Client: How does a minibinder hold on to a site where oily side chains sit among polar groups that must give up water on binding? My target is a STAS/SEC14 domain-containing protein from Sphingomonadaceae.

Target sequence: MFDAQFDPRRCRLHIRYTGFWSAHDAHAIVDRMRAALAGAAGPAARSFTLLDDLRDWPVQSQEVLEITRGFADLVRRAPVSLNAMIVPSALLRLQVGRTLHDLPNCSIFDTYEEADRWLAKVETVAT

Starting binder: SKLDEIIDEAKTMSPEQRLAFLSYADEFHEADKKGDKKKKKEIYKKLRKEFTKENIKIFKRLTKQLKKEMEAQ

A model of the two together, with the target as the first chain:
């Protein structure tokens, strides 16, 4: 499952990733990711923070991970100021860490509280 | 990567089994970092109850590779 919620007060996009994905699921979700990033930016291409919530996303197949490498391209092209990823699994951190080389301003955290605090520093400064 | 290849060997498990298996691997990694020998033994006791000998061989390779790659970061 893929769930994207935009908070206009913080200007933050929160994306929740859940469950095992098939390759078909991953391809379909690329389009949903593109739409969520575009929606957060709006017509003026405003800058926003991104919270990638992988707390309920288990380790995925190599095929799914290859398809989700396209997410990095989408995020890079969007006006994302900071990208925080919540990844408590050591296994999953190694899997996703290989794809993060191409993302500036991306950091991985164990907990929501750490990620939230990190993003808030930029959001406060921007106001 | 070598870790991803080992993880993909678990694809024959049901989704529920695979989740438990990978969760045990994360728990084992944390216990090993802390030197918690009692927790490591408890995890293997659960593995022997819930998984085949073949799957346990995969688990041993997975946790060894996980440790190797985490130390290389």
């Amino acid at each position: 499952m893929f769930d994207a919620q935009f908070d206009p007060r913080r200007c933050r996009l929160h994306i929740r990733y859940t469950g095992f994905w098939s390759a078909h699921d991953a391809h379909a979700i690329v389009d949903r990711m593109r739409a969520a990033l575009a929606g957060a930016a709006g017509p003026a291409a405003r800058s926003f923070t991104l919270l990638d919530d992988l707390r309920d996303w288990p380790v995925q197949s190599q095929e799914v991970l290859e398809i989700t490498r396209g997410f990095a391209d989408l995020v890079r092209r969007a006006p994302v100021s900071l990208n925080a990823m919540i990844v408590p699994s050591a296994l999953l951190r190694l899997q996703v860490g290989r794809t993060l080389h191409d993302l500036p301003n991306c950091s991985i955290f164990d907990t929501y509280e750490e990620a939230d605090r990190w993003l808030a520093k930029v959001e406060t400064v921007a106001t | 990567s070598k870790l991803d290849e080992i993880i993909d060997e678990a694809k024959t498990m049901s989704p529920e089994q695979r989740l438990a298996f990978l969760s045990y691997a994360d728990e084992f990694h944390e216990a090993d970092k802390k030197g918690d020998k009692k927790k490591k033994k408890e995890i293997y006791k659960k593995l022997r109850k819930e998984f085949t000998k073949e799957n346990i061989k995969i688990f041993k390779r997975l946790t060894k590779q996980l440790k190797k790659e985490m130390e290389a970061q």

Consultant: It has to cover the oily parts and offer the polar ones new partners. The target's loops present Phe20, Pro58 and Val59 along with Gln60, Ser61 and Ser89. Its helices present Ala90, Leu91 and Leu94 along with Gln62, Gln95 and Arg98. Every structure, gain, loss and neutral effect here is a computational estimate, not a measurement.

Client: What does p.Lys11Met do, in the loop after the binder's first helix?

Consultant: It gives a predicted gain. Lysine has no stable contact with the target, whereas methionine lies against the target's Phe20, Val59, Gln60 and Ser61. A flexible, uncharged side chain probably settles onto this surface more easily than a charged one. Met11 joins the parent sequence, the design on which further mutations are made.

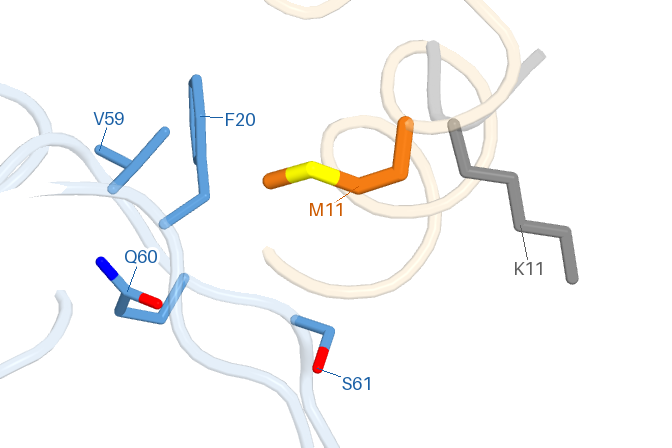
The binder's p.Lys11Met, with the old side chain gray, the new one orange, and target residues Phe20, Val59, Gln60 and Ser61 blue. Dashes in these pictures mark polar contacts in a single prediction; the text goes by what most predictions agree on, which may be fewer bonds.

Client: And p.Leu22Tyr, in helix 2?

Consultant: This is also a predicted gain. Leucine touches the target's Phe20 and Val59; tyrosine keeps both and reaches Leu91. Its larger ring seems to bridge the target's nonpolar patches, although the binder's Met11 loses contact with Phe20 and Gln60. Tyr22 is carried forward.

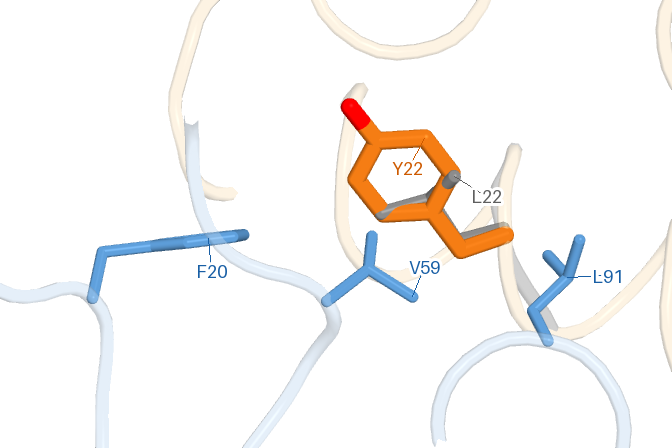
The p.Leu22Tyr mutation beside target Phe20, Val59 and Leu91.

Client: What about p.Ile7Met, in helix 1?

Consultant: The variant shows a predicted loss. Isoleucine rests on the target's Val59 and Gln95, while methionine retains only Val59. The binder's Asp8 also loses its hydrogen bond to the backbone of target Gln62. The branched shape may fit better here, and Ile7 stays.

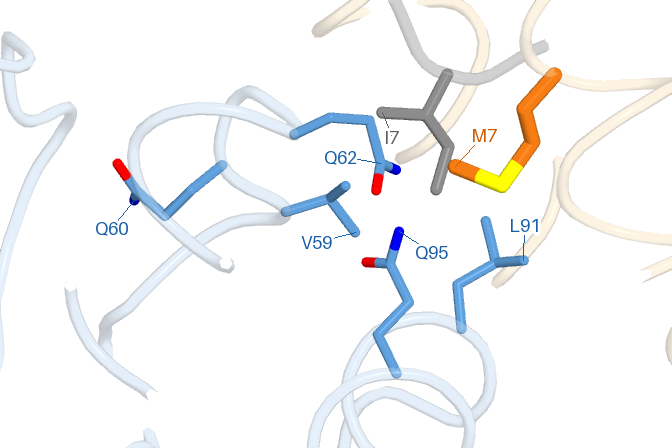
The p.Ile7Met mutation among target Val59, Gln62, Leu91 and Gln95.

Client: How does p.Leu19Ala fare, in helix 2?

Consultant: A predicted loss follows, so Leu19 is kept. Leucine covers the target's Phe20 and Pro58, but alanine only grazes Phe20, and the binder's Tyr22 loses that ring too. A methyl group is probably too short to cover this nonpolar patch.

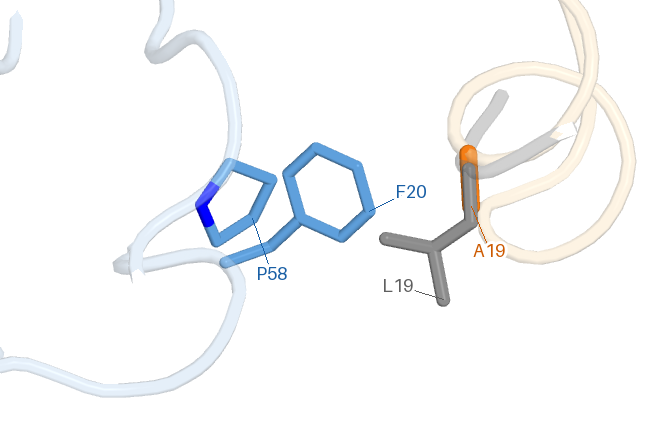
The p.Leu19Ala mutation with target Phe20 and Pro58.

Client: Back in helix 1, what comes of p.Asp4Tyr?

Consultant: It brings a predicted loss. Aspartate touches the target's Gln62, hydrogen-bonds to Gln95 and forms a salt bridge with Arg98. Tyrosine lies against both glutamines and bonds to the Gln95 backbone, but the salt bridge goes, as does the bond from binder Ser1 to Arg98. The added packing apparently cannot replace the charge pairing. Asp4 remains.

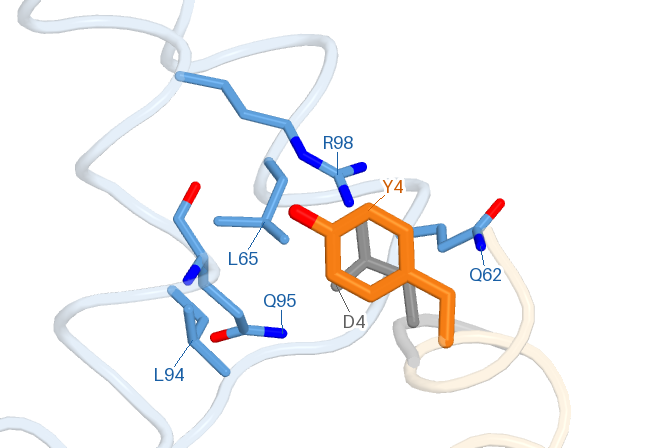
The p.Asp4Tyr mutation near target Gln62, Gln95 and Arg98.

Client: What happens with p.Asp26Ala, in helix 2?

Consultant: The predicted loss is large, and the mutation is dropped. Aspartate hydrogen-bonds to the target's Ser89 and to the backbone of Ala90 and Leu91, where a helix begins. Helix starts expose amide groups that suit a carboxylate, and alanine's side chain offers them nothing. That is a likely cause, but the variant has no reliable modelled placement to inspect.

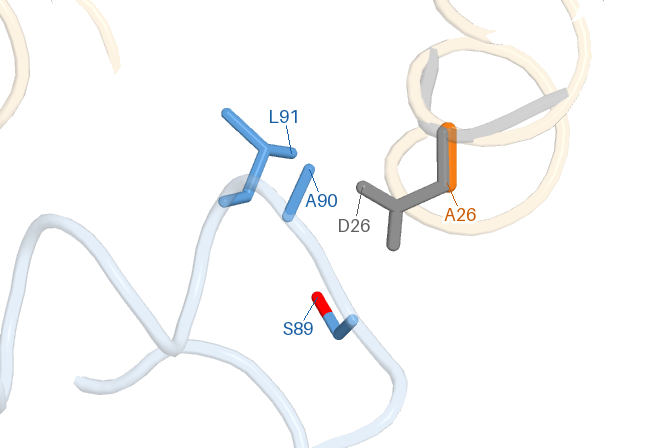
The p.Asp26Ala variant laid onto the parent's pose, with target Ser89, Ala90 and Leu91.

Client: And p.Leu66Lys together with p.Glu69Ser, both in helix 4?

Consultant: The pair gives a large predicted loss and is not kept. In the parent sequence, Leu66 sits on the target's Ala90, Leu91 and Leu94, while Glu69 touches Leu94 and pairs with Arg98. The variant cannot be positioned with confidence. Either a charge on that oily patch or the removal of the salt bridge could contribute.

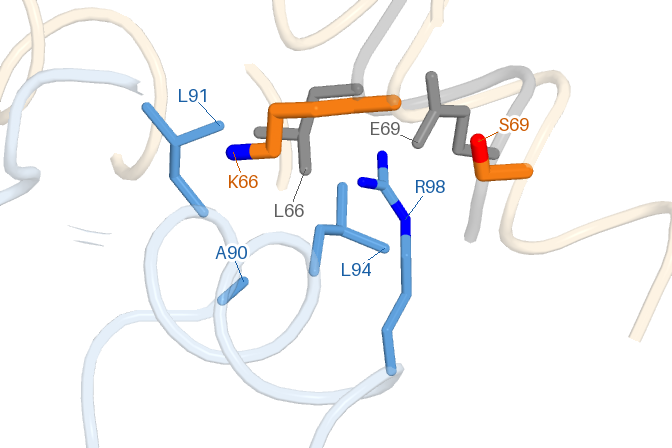
The p.Leu66Lys and p.Glu69Ser mutations with target Ala90, Leu91, Leu94 and Arg98.

Client: What does p.Leu66Lys do alone?

Consultant: It too produces a large predicted loss, again without a dependable pose. Lysine is therefore enough to do the damage, probably because covering the target's Ala90, Leu91 and Leu94 would bury its charge. The effect of p.Glu69Ser remains unknown, and Leu66 stays.

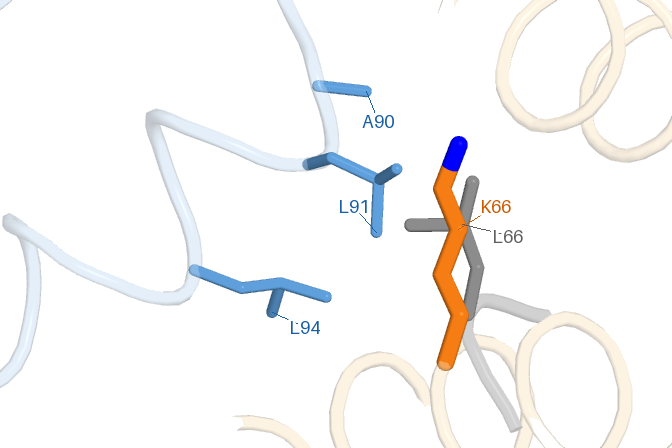
The p.Leu66Lys mutation beside target Ala90, Leu91 and Leu94.

Client: How about p.Asp8Asn in helix 1 with p.His29Arg in helix 2?

Consultant: Together they make a predicted loss, so neither is adopted. Asp8 hydrogen-bonds to both the side chain and backbone of the target's Gln62, whereas His29 merely brushes Ala90. Neither replacement holds a lasting contact. Losing the Gln62 bonds looks the likelier cause, though the mutations are not separated.

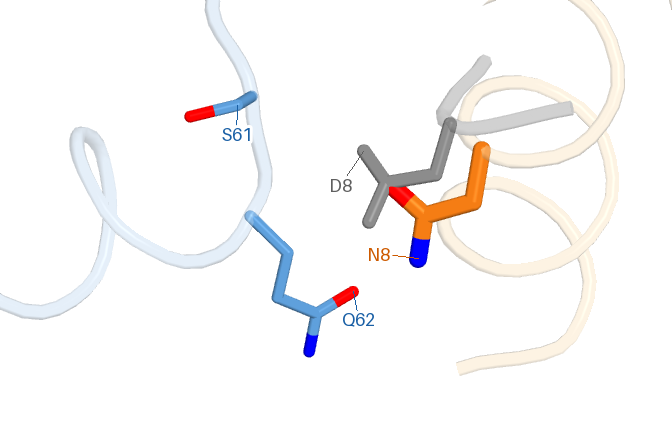
The p.Asp8Asn mutation with target Ser61 and Gln62.

Client: What is the result of p.Arg18Trp, in helix 2?

Consultant: A large predicted loss. Tryptophan keeps arginine's contact with the target's Phe20, adds Val59 and even bonds to the Val59 backbone. Elsewhere, however, binder Tyr22 leaves Phe20, and binder Leu66 and Glu69 leave target Leu94. The bulky ring may gain its local contacts by disturbing the wider fit. The parent sequence stands.

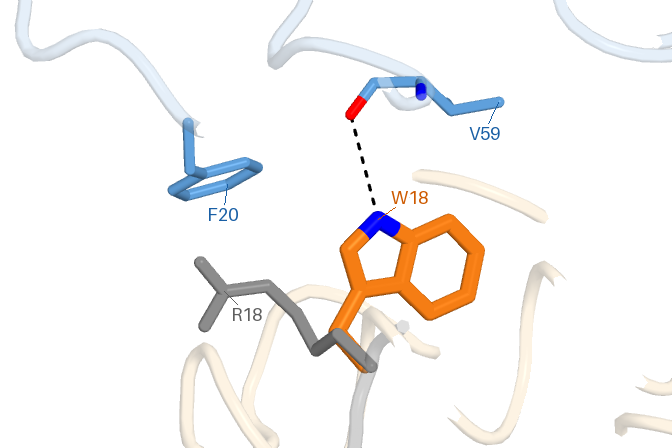
The p.Arg18Trp mutation beside target Phe20 and Val59.

Client: And p.Asp26Ser?

Consultant: Serine brings a large predicted loss and is set aside. No trustworthy pose emerges. Its hydroxyl can hydrogen-bond, but the side chain is shorter and neutral, so it probably cannot reproduce aspartate's bonds to the target's Ser89 and the adjoining backbone.

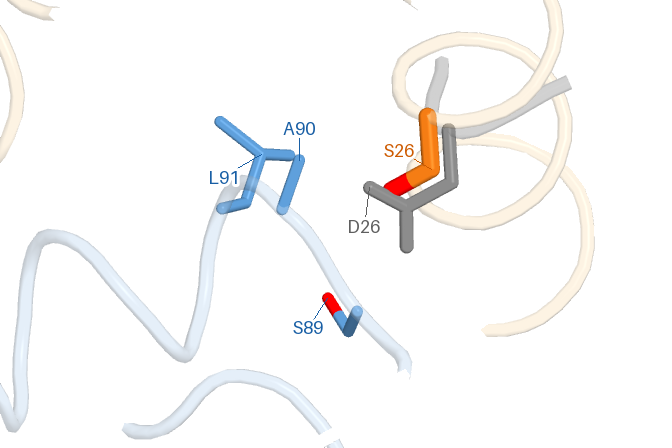
The p.Asp26Ser mutation with target Ser89, Ala90 and Leu91.

Client: What if p.Asp4Ser is combined with p.Tyr22Leu?

Consultant: That variant suffers a large predicted loss. Ser4 still touches the target's Gln62 but lacks the Gln95 hydrogen bond and Arg98 salt bridge. Leu22 gives up Phe20 and only skims Val59 and Leu91. The return to leucine undoes an earlier gain, so both mutations plausibly contribute, in unknown shares. Neither is kept.

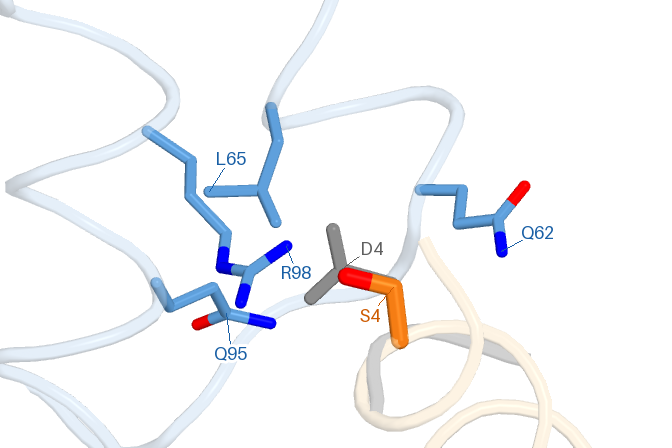
The p.Asp4Ser mutation near target Gln62, Gln95 and Arg98.

Client: How do p.Asp8Glu and p.Asp26Lys fare together?

Consultant: They give a large predicted loss, leaving the parent sequence as it is. The binder's placement becomes uncertain. Lysine would bring positive charge to the target's helix start at Ala90, which should favor a negative one, and glutamate might overshoot Gln62. The other position 26 variants make lysine the suspect, without isolating it.

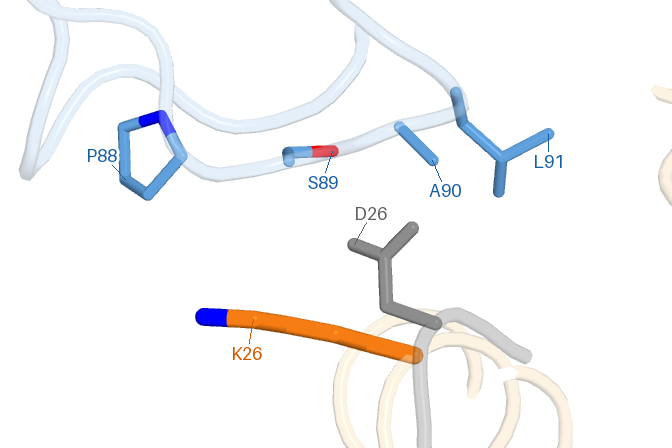
The p.Asp26Lys mutation with target Pro88, Ser89, Ala90 and Leu91.

Client: What about p.Arg18Tyr?

Consultant: The outcome is a large predicted loss, and tyrosine is not adopted. It touches the target's Phe20 as arginine does, so the local contact explains little. Binder Tyr22 loses Phe20, Glu69 loses Leu94, and Asp4 loses its bond to Gln95. As with tryptophan, a rigid ring here may unsettle the rest of the interface.

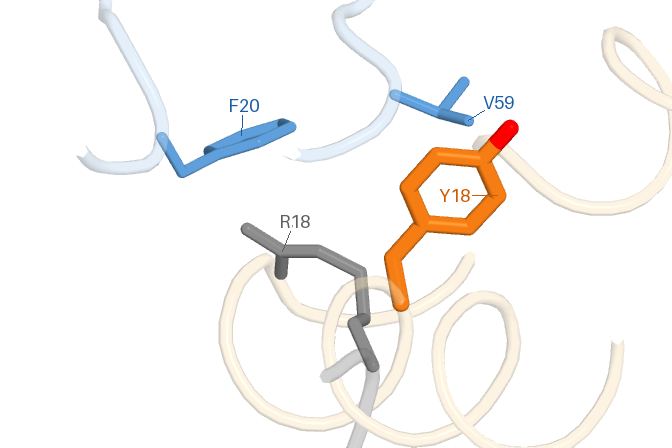
The p.Arg18Tyr mutation beside target Phe20 and Val59.

Client: And p.Pro15Glu with p.Arg18Met, both in helix 2?

Consultant: This pair yields a large predicted gain. Both positions touch the target's Phe20 before and after. The visible difference is at binder Met11, which regains Phe20, Val59 and Gln60. Flexible, neutral Met18 may let its neighbours settle around Phe20, or Glu15 may adjust the start of the helix. Neither can be credited alone, and both enter the parent sequence.

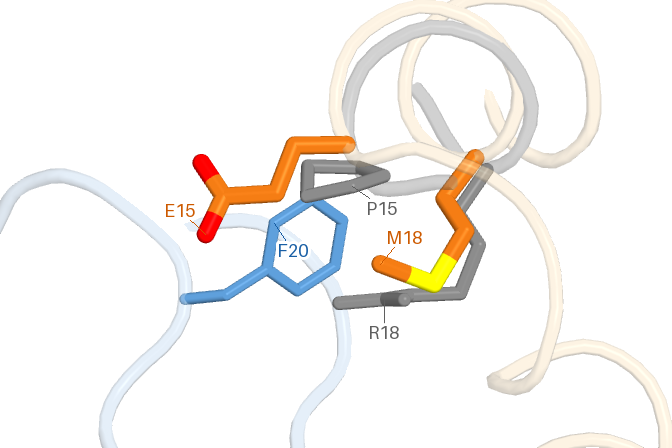
The p.Pro15Glu and p.Arg18Met mutations around target Phe20.

Client: What does p.Glu69Asn do, in helix 4?

Consultant: The prediction is essentially unchanged. Asparagine keeps the contact with the target's Leu94 but loses the salt bridge to Arg98, and binder Gln73 slips off Leu94. This salt bridge seems dispensable, perhaps because binder Asp4 also pairs with Arg98. With nothing gained, Glu69 stays.

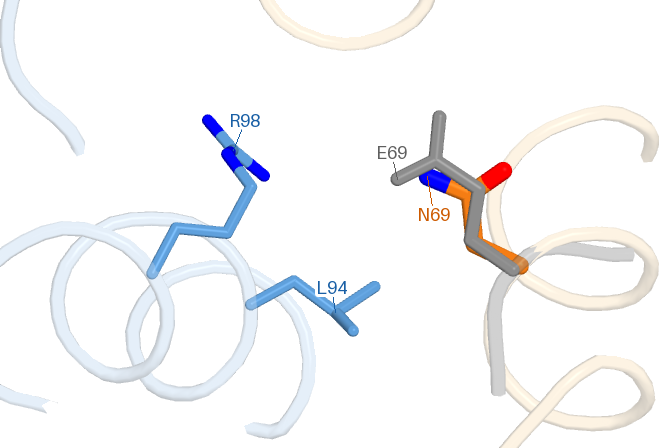
The p.Glu69Asn mutation with target Leu94 and Arg98.

Client: How does p.Asp26His turn out?

Consultant: It shows a large predicted loss. Histidine still touches the target's Ser89 and bonds to the Ala90 backbone, but loses the hydrogen bond to Ser89 and all contact with Leu91. A bulkier, mostly neutral ring apparently caps this helix less well than a carboxylate. Asp26 is retained.

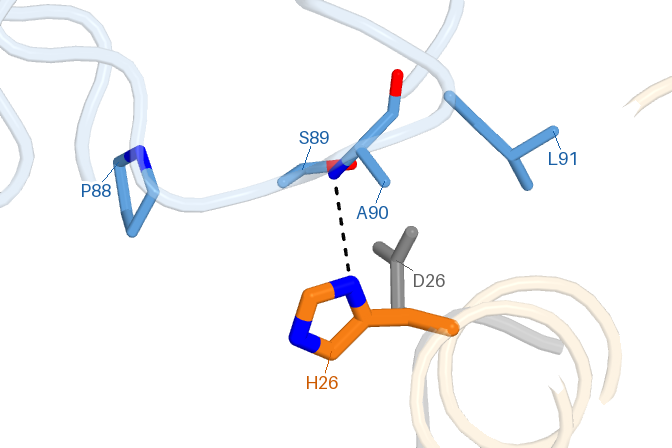
The p.Asp26His mutation with target Pro88, Ser89, Ala90 and Leu91.

Client: Which design comes out best overall?

Consultant: The one carrying p.Lys11Met, p.Pro15Glu, p.Arg18Met and p.Leu22Tyr. It shows a large predicted gain over the start, and its interface is modelled with confidence.

Final binder: SKLDEIIDEAMTMSEEQMLAFYSYADEFHEADKKGDKKKKKEIYKKLRKEFTKENIKIFKRLTKQLKKEMEAQ

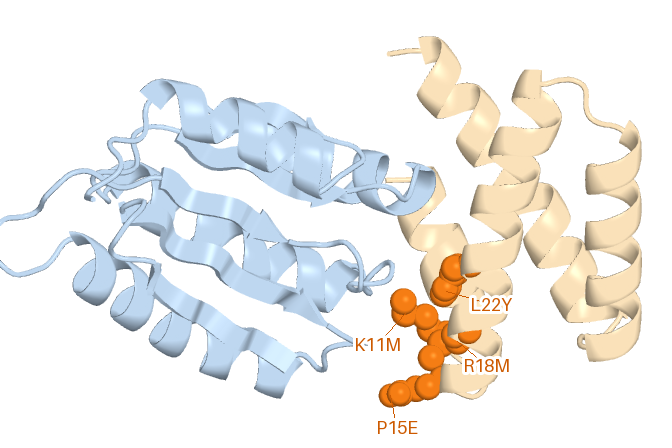
The whole final complex, with the target pale blue, the binder pale orange, and side chains that differ from the start as orange spheres.

Client: So what does this target want from a binder?

Consultant: The predictions favor nonpolar cover flanked by well-placed carboxylates. Around the target's Phe20, Pro58 and Val59, they favor branched Ile7, flexible Met11, full-sized Leu19 and aromatic Tyr22 on the binder, with Glu15 and Met18 as a pair. Over the target's Ala90, Leu91 and Leu94, they favor nonpolar Leu66.

Among the binder's polar residues, Asp26 at the target's helix start is strongly preferred to alanine, serine or histidine. Asp4 suits the target's Gln95 and Arg98, and Asp8 probably suits Gln62, though that evidence comes only from paired mutations. Position 69 can do without its charge.

The predictions argue against replacing Asp26, putting lysine at 66, placing an aromatic ring at 18, shrinking Leu19, or trading Asp4's charge for bulk.